# Substitutions in a minibinder against a bacterial ASCH domain-containing protein

The target is an ASCH domain-containing protein from bacteria.

Target sequence: MVAYSFNTSFVLPIAAGTKRQTIRLPRKRHARPGEPVQIFTAMRTRYCRKIIPDPVCVGVDEVRLDLRGADKLDPSSFREALTVNGIPVLDEAADAYARGDGFAGVSSVTPFAHMVRWWLFTHGPVLFDGVAIRWEPQP

Starting binder sequence: QERLSLKDALAIGVAIFKQMLPDDGGPFSKEAKKKIKDFLELIKKSYKLSDKEAEEFEKEFEKKLNQ

Folding the sequences together gives this model.
Amino acid sequence: MVAYSFNTSFVLPIAAGTKRQTIRLPRKRHARPGEPVQIFTAMRTRYCRKIIPDPVCVGVDEVRLDLRGADKLDPSSFREALTVNGIPVLDEAADAYARGDGFAGVSSVTPFAHMVRWWLFTHGPVLFDGVAIRWEPQP
Amino acid sequence: QERLSLKDALAIGVAIFKQMLPDDGGPFSKEAKKKIKDFLELIKKSYKLSDKEAEEFEKEFEKKLNQ
């Protein structure tokens, strides 16, 4: 069983069931399909708590996020940034993906533009290669 | 989607930097404060704000960030 910690800002979308995945760096062991996943906030502090009952991992995808040429003010520069399992994720699929990662959009900013800007401000204009661990909440 | 308007820059900046608040309720880290400064400088440069306009944006940003 693998545990993942989330910033407190993701507690509501995780609890609401709109955030159903996390993008992480590769490591020796991530959750595998069929395994329960532990979802915590504030891990390794006295405020640590489980956000939802242990969901089941339903998939692990290869994720590339290429932000090296992105202009934070121009969302057309984000269009080709996301590749999942070797396939570019575009347009409405990109927004659906961002919603599933916990980004609902803000004002006229779309879910995908919200997610990409969060990455840009958090990590800078990097090339990220990693995995998405997907889960479904238990009833 | 259209290029980011100044109003939407305020909204998205507040949303993103709220998502960087420490889990223990403490103040922003040194790294997050630097990122906020860089964001405010980007907005000033990109929208060609006067010093007064940039101060007004920063005040509104801090107000909404602390709401």

All structures and binding changes described here are computed predictions, not laboratory measurements.

## Round 1: A15H

Binder Ala15, in helix 1, rests against target Val106. With A15H on the binder, predicted binding is sharply down versus the starting design, which remains the current lead. The variant cannot be placed reliably on the target. This particular design may have trouble accommodating a larger, more polar side chain there.

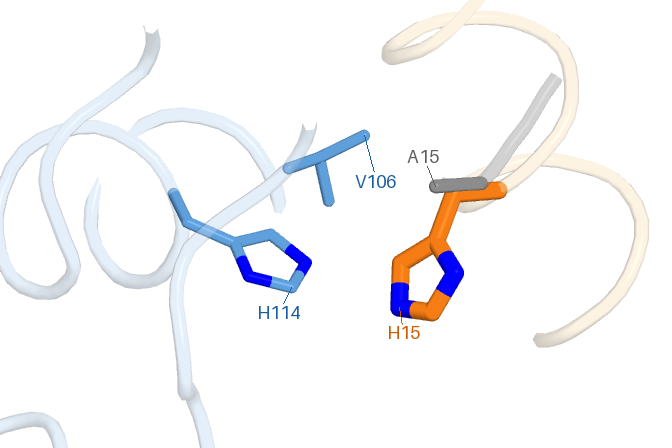
A15H near target Val106 and His114, with the old side chain in gray, the new one in orange and target residues in blue. These views use one predicted model apiece and draw its polar contacts as dashes; the text follows the consensus of the predictions, so the two can differ.

## Round 2: I16F and I43M

Binder Ile16, in helix 1, sits against target Arg117, Trp118 and Phe121, while Ile43 in binder helix 2 grazes target Leu73. The predicted effect of I16F with I43M is strongly unfavorable for binding. No dependable bound structure emerges. A rigid ring at position 16 might crowd the target helix, but either substitution could be responsible.

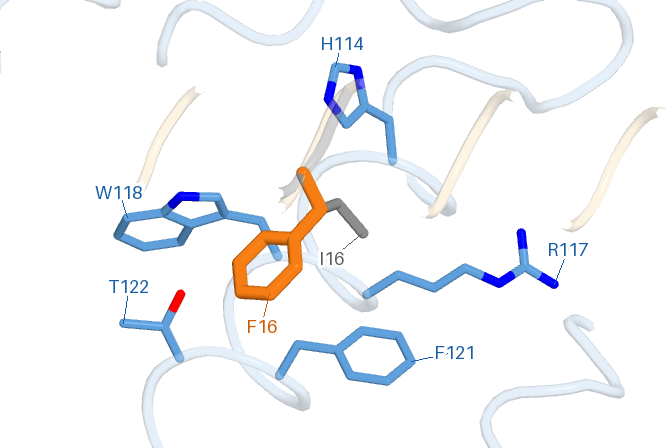
I16F laid onto the earlier design's pose, among target His114, Arg117, Trp118, Phe121 and Thr122.

## Round 3: Q1R and Q19E

The binder's N-terminal Gln1 touches target Pro75 and hydrogen-bonds to Thr110 and the Ser108 backbone. Binder Gln19, in helix 1, lies against target Ser9 and Trp118. Once Q1R and Q19E are in the sequence, affinity is expected to be much lower. The new contacts are uncertain. Both substitutions put a charge in place of a neutral amide, which could be costly where water is partly excluded.

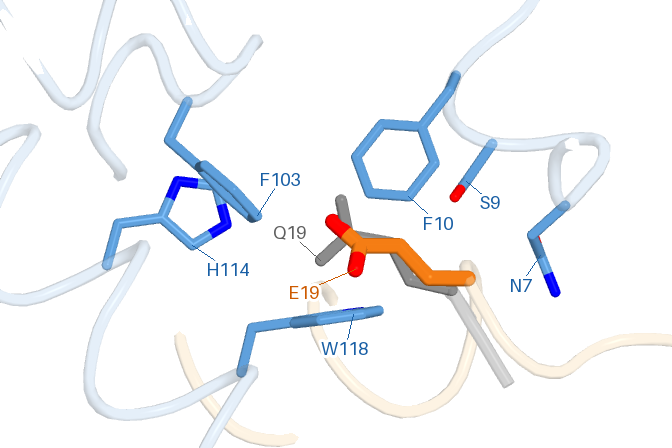
Q19E with target Asn7, Ser9, Phe10, Phe103, His114 and Trp118.

## Round 4: L21V and D23G

In the binder loop after helix 1, the Leu21 backbone hydrogen-bonds to target Asn7. Binder Asp23 bonds to target Asn7 and the Thr8 backbone and touches Ala42. L21V with D23G takes predicted binding far below that of the current lead. The binder has no well-defined placement. Glycine removes a hydrogen-bonding side chain and branched valine restricts the backbone, so either might unsettle the loop.

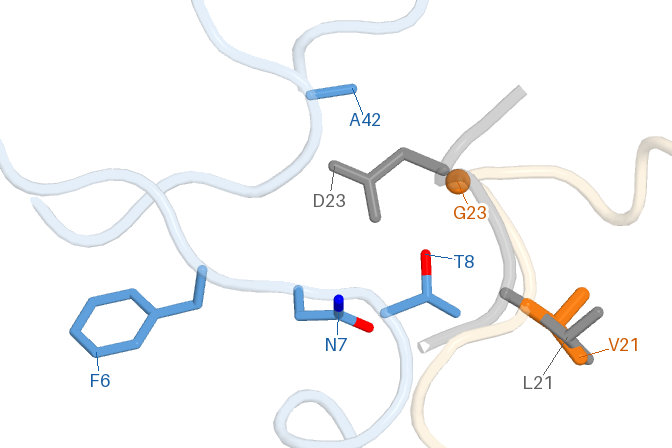
D23G and L21V beside target Phe6, Asn7, Thr8 and Ala42.

## Round 5: L4D and F17Y

Leu4, in the binder's opening loop, contacts target Leu73 and Arg117 and shares a backbone hydrogen bond with the former. Binder Phe17, in helix 1, meets target Phe121. L4D with F17Y is predicted to be highly unfavorable for binding. No trustworthy complex results. Both substitutions add polarity at largely nonpolar contacts, a plausible cost that cannot be assigned to either alone.

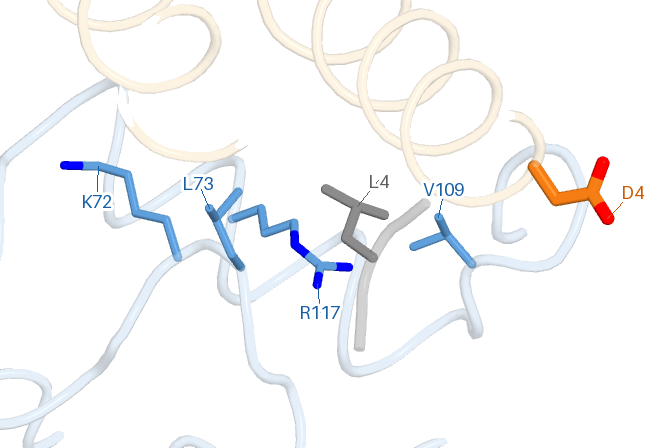
L4D laid onto the earlier design's pose, near target Lys72, Leu73, Val109 and Arg117.

## Round 6: L21K

Binder loop residue Leu21 reaches target Asn7 through a backbone hydrogen bond. Once L21K is in place, predicted affinity is higher, and this variant becomes the current lead. Lys21 only brushes target Asn7, and binder Asp8 loses its hydrogen bond to target Ser108, so the contacts do not explain the gain. Lysine may simply suit a water-facing position better than leucine.

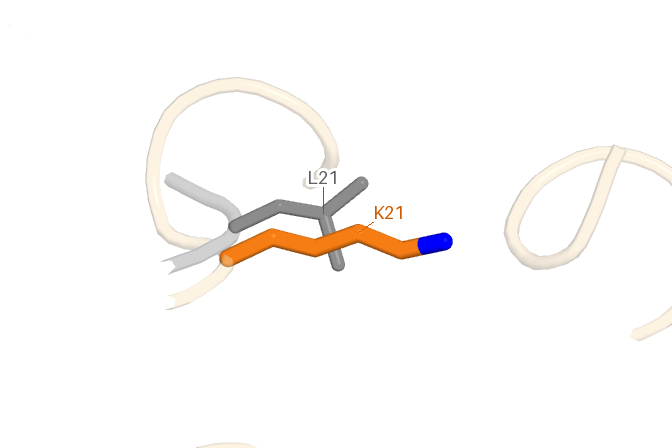
L21K, with no target residue close enough to be drawn.

## Round 7: A15H and K21M

Binder Ala15 contacts target Val106, and binder Lys21 lies just within reach of target Asn7. With A15H and K21M on the binder, computed binding is steeply down versus the current lead. The bound arrangement is unresolved. The histidine could account for this, as in round 1, although giving up the lysine may contribute.

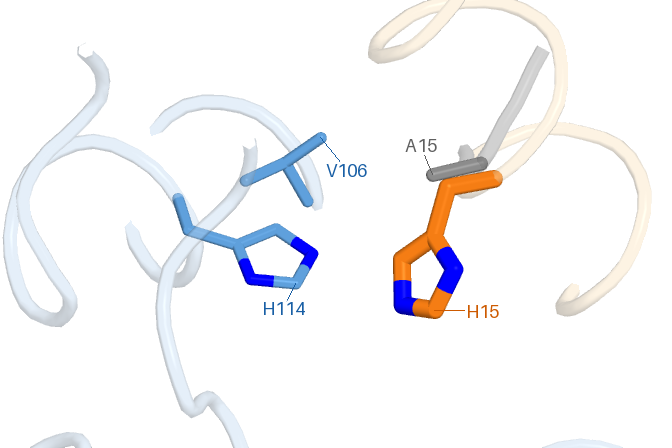
A15H alongside target Val106 and His114.

## Round 8: R3K and A9E

Arg3, in the binder's opening loop, leans on target Leu73, while Ala9 in binder helix 1 has no consistent target partner. The modelled effect of R3K with A9E is favorable for binding, and both join L21K in the current lead.

Glu9 forms a salt bridge with target Arg117, and Lys3 only skims target Leu73. Binder Leu4 trades its contacts with target Leu73 and Arg117 for Val109. Binder Asp8 regains its bond to target Ser108, and binder Lys35 adds one to the backbone of target Phe121. The new charge pair is an attractive explanation, but neither substitution is tested alone.

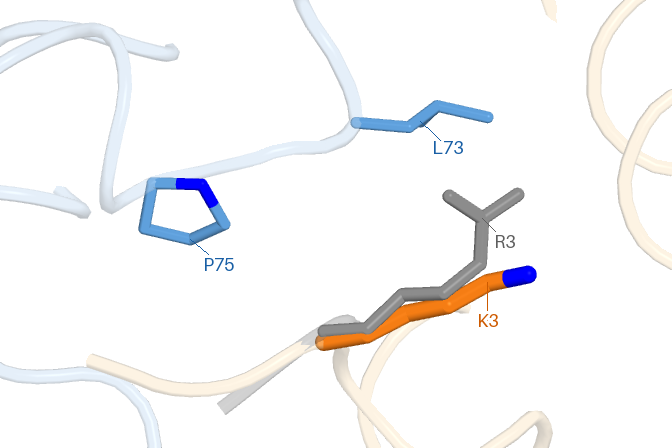
R3K next to target Leu73 and Pro75.

## Round 9: E2D and Y47L

Binder Glu2, in the opening loop, and Tyr47, in helix 2, make glancing contact with target Pro75 and Leu73, respectively. Once E2D and Y47L are introduced, expected affinity is far lower. Neither new residue holds a target contact. Binder Asp8 and Gln19 gain hydrogen bonds, but binder Leu4, Ala15 and Gln19 lose packing on the target. One or both of the original residues may help position the binder indirectly.

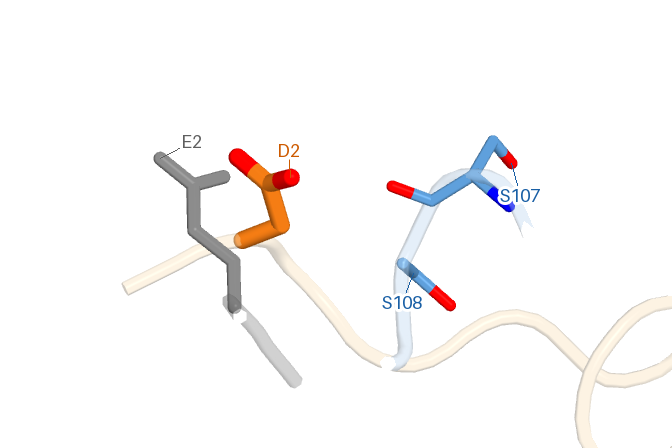
E2D with the old binder laid onto the new pose, near target Ser107 and Ser108.

## Round 10: A15H

In the current lead, binder Ala15 still sits on target Val106. A15H leaves predicted binding about flat and is not kept. His15 touches target Val106 and His114, while contacts elsewhere are both gained and lost. The contrast with rounds 1 and 7 suggests that the interface with R3K and A9E can absorb a substitution that earlier designs cannot.

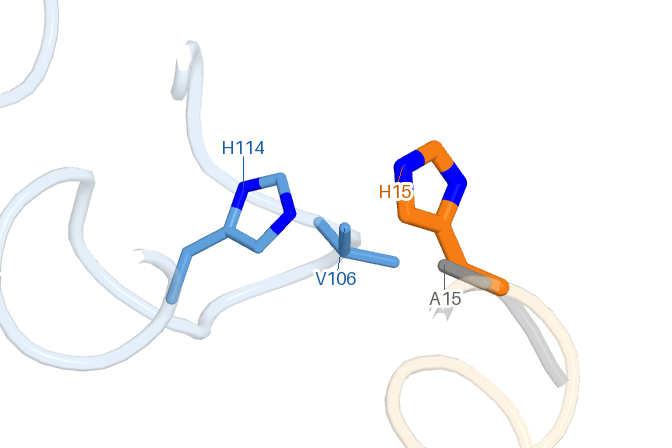
A15H shown with target Val106 and His114.

## Round 11: E9D and Q19M

Binder Glu9 pairs with target Arg117. Binder Gln19 contacts target Ser9 and Trp118, and its backbone bonds to Asn7. E9D with Q19M is predicted to be roughly neutral for binding, so the current lead stands. Asp9 keeps the salt bridge, and Met19 adds target Phe10 and Phe103 to the existing contacts. Hydrogen bonds lost by binder Asp23 and Lys35 may offset the extra nonpolar packing.

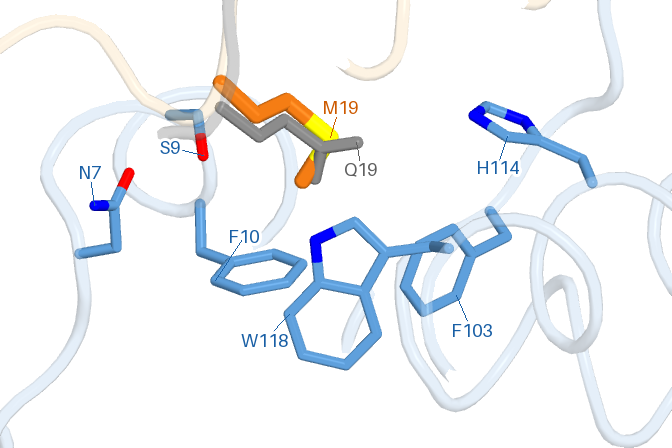
Q19M among target Asn7, Ser9, Phe10, Phe103, His114 and Trp118.

## Round 12: E62L

Binder Glu62, in helix 3, has no lasting contact with the target. Once E62L is in the sequence, modelled affinity is essentially unchanged, and the substitution is not adopted. Leu62 finds no target partner either, which probably explains why swapping a charge for a hydrophobic group matters so little.

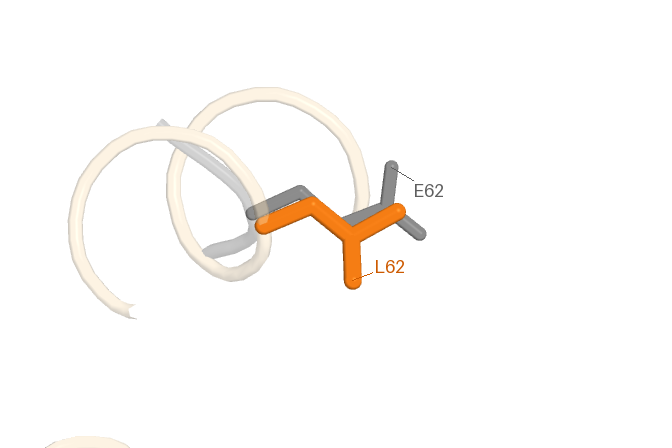
E62L, with no target residue near enough to show.

## Round 13: S46A

Binder Ser46, in helix 2, lightly touches target Leu73. With S46A on the binder, predicted binding is about level with the current lead, which is retained. Ala46 makes the same faint contact, suggesting that the serine hydroxyl contributes little.

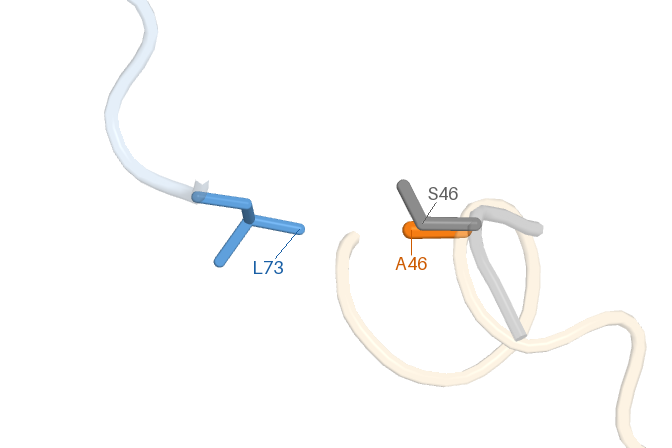
S46A beside target Leu73.

## Round 14: A11G and M20R

In binder helix 1, Ala11 grazes target Val106 and Ser107, and Met20 lies across target Phe121 and Thr122. The computed effect of A11G with M20R is strongly unfavorable for binding. Gly11 keeps only a slight contact with target Val106, and Arg20 loses target Phe121 and scarcely reaches Thr122. Charged arginine probably suits this patch poorly, though glycine may also weaken the helix.

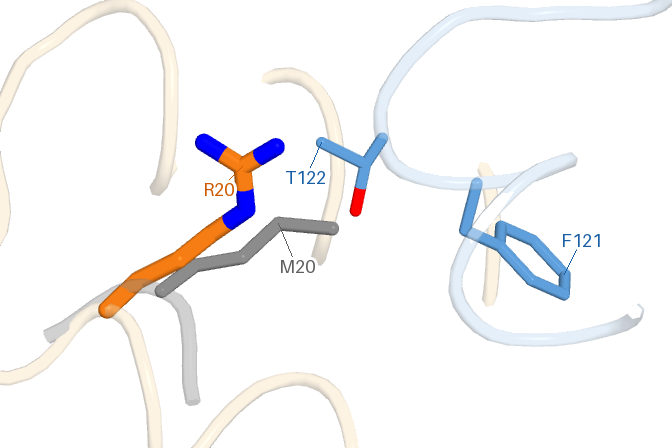
M20R with target Phe121 and Thr122.

## Round 15: S46L

Binder Ser46 sits at the edge of target Leu73. Once S46L is in place, predicted affinity is much lower. Leu46 does press against target Leu73, so the added contact gives no direct account of the drop. Since alanine is tolerated, extra bulk may disturb how binder helix 2 sits on the target.

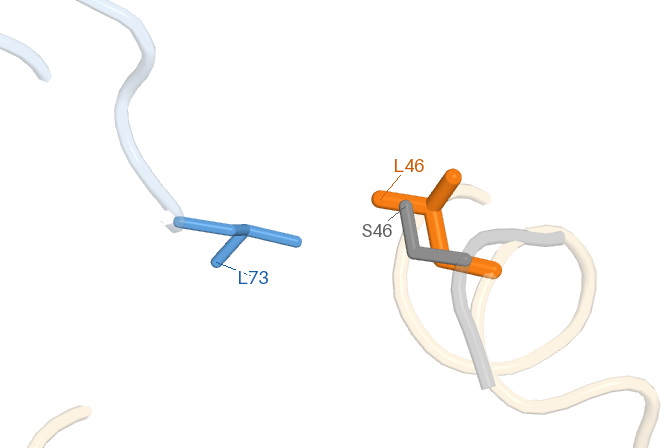
S46L beside target Leu73.

## Round 16: F39M and L42V

In binder helix 2, Phe39 meets target Phe121, and Leu42 rests on target Lys72 and Leu73. F39M with L42V brings predicted binding down versus the current lead. Met39 still contacts target Phe121, but Val42 reaches only target Leu73. Losing the aromatic ring or the leucine's reach may outweigh the new contacts made by binder Gln1 and Ile12.

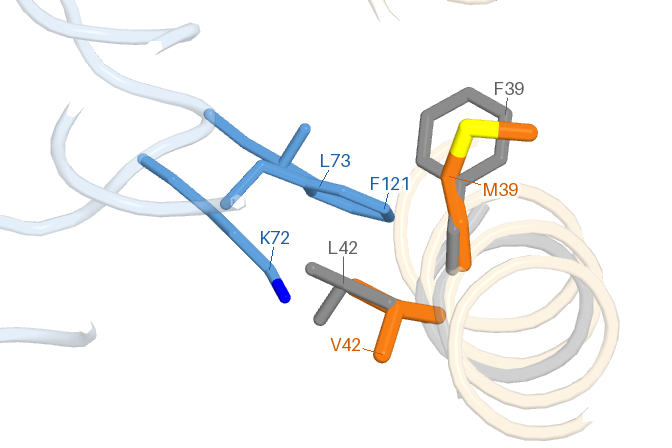
L42V and F39M with target Lys72, Leu73 and Phe121.

## Round 17: E9F and L42V

Binder Glu9 holds the salt bridge to target Arg117, and binder Leu42 contacts target Lys72 and Leu73. E9F with L42V is predicted to be very unfavorable for binding. Phe9 exchanges the salt bridge for contact with target Leu73 and Phe121. Val42 has no stable target contact, and binder Ile43 no longer rests on target Leu73. The ring may displace helix 2 as well as removing a charge pair, but its effect is not isolated.

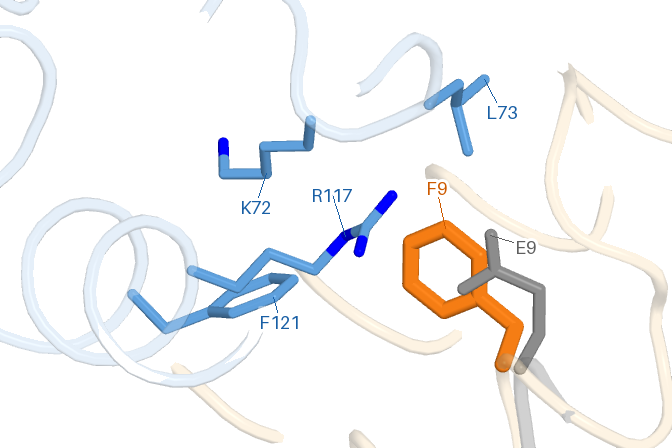
E9F among target Lys72, Leu73, Arg117 and Phe121.

## Round 18: K35N and S46F

In binder helix 2, Lys35 hydrogen-bonds to the backbones of target Phe121 and Thr122, and Ser46 brushes target Leu73. Once K35N and S46F are in the sequence, affinity is expected to be lower. Asn35 keeps only the bond to target Phe121, Phe46 lies against target Leu73, and binder Ile16 loses target Phe121. Bulk at position 46 may again be costly, as may removing a positive charge from the end of the target helix.

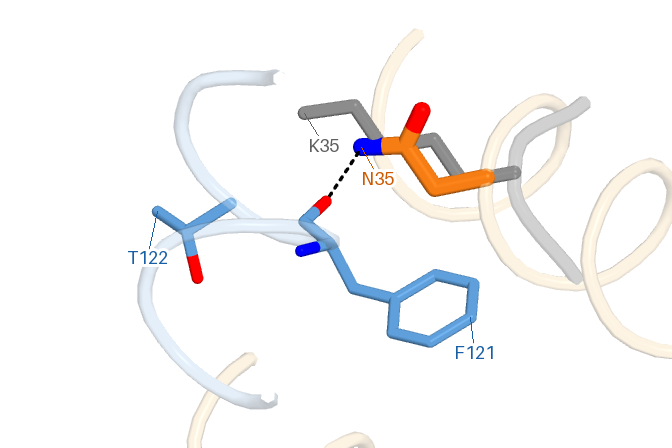
K35N near target Phe121 and Thr122.

## Round 19: E9D

Binder Glu9 pairs with target Arg117, and E9D shortens it by one carbon. With this substitution alone, predicted binding is about flat, and the current lead stays. Asp9 preserves the salt bridge, while binder Gln1 gains packing and binder Lys35 loses one hydrogen bond. The negative charge seems to matter more than the exact length.

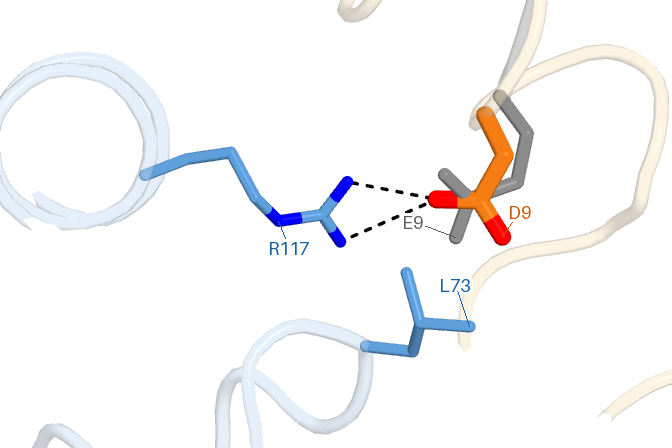
E9D with target Leu73 and Arg117.

## The final design

The best design is the lead from round 8, carrying R3K, A9E and L21K. It is predicted to bind far better than the starting design, and its interface is modelled with confidence.

Final binder sequence: QEKLSLKDELAIGVAIFKQMKPDDGGPFSKEAKKKIKDFLELIKKSYKLSDKEAEEFEKEFEKKLNQ

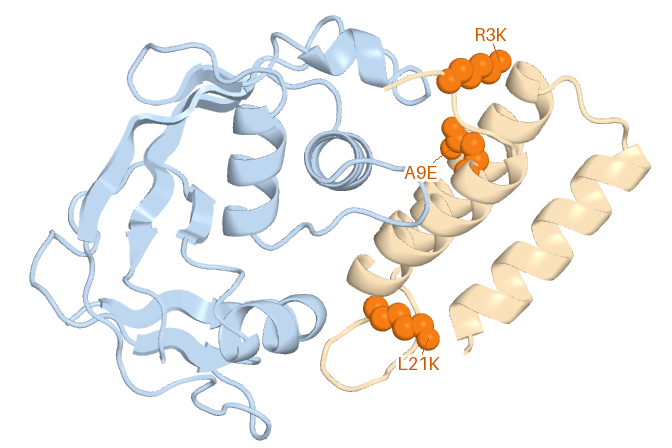
The final complex, with the target in pale blue, the binder in pale orange and side chains that differ from the start as orange spheres.

## What this target wants from a binder

The predictions favor a hydrophobic face on binder helix 1. Its Ile12 and Ala15 cover the region around target Val106, while its Ile16, Phe17 and Met20 gather around target Phe121. Binder helix 2 adds Phe39 against the same ring, and Leu42 and Ile43 against target Leu73.

Around this core, the favored design has an acidic residue, Glu or Asp, at binder position 9 opposite target Arg117. Binder Gln1 and Asp8 hydrogen-bond to the target loop from Ser107 to Thr110, binder Asp23 to target Asn7 and Thr8, and binder Lys35 to the target backbone at Phe121 and Thr122. Lysine is preferred to leucine at binder position 21, and position 46 does best with a small residue, Ser or Ala. Methionine at binder position 19 is tolerated alongside Asp9.

The predictions argue against bulk at binder position 46, and histidine at 15 is neutral at best. On weaker evidence from paired substitutions, they also discourage phenylalanine at 9 or 16, charge at 4, 19 or 20, glycine at 11 or 23, and valine at 42.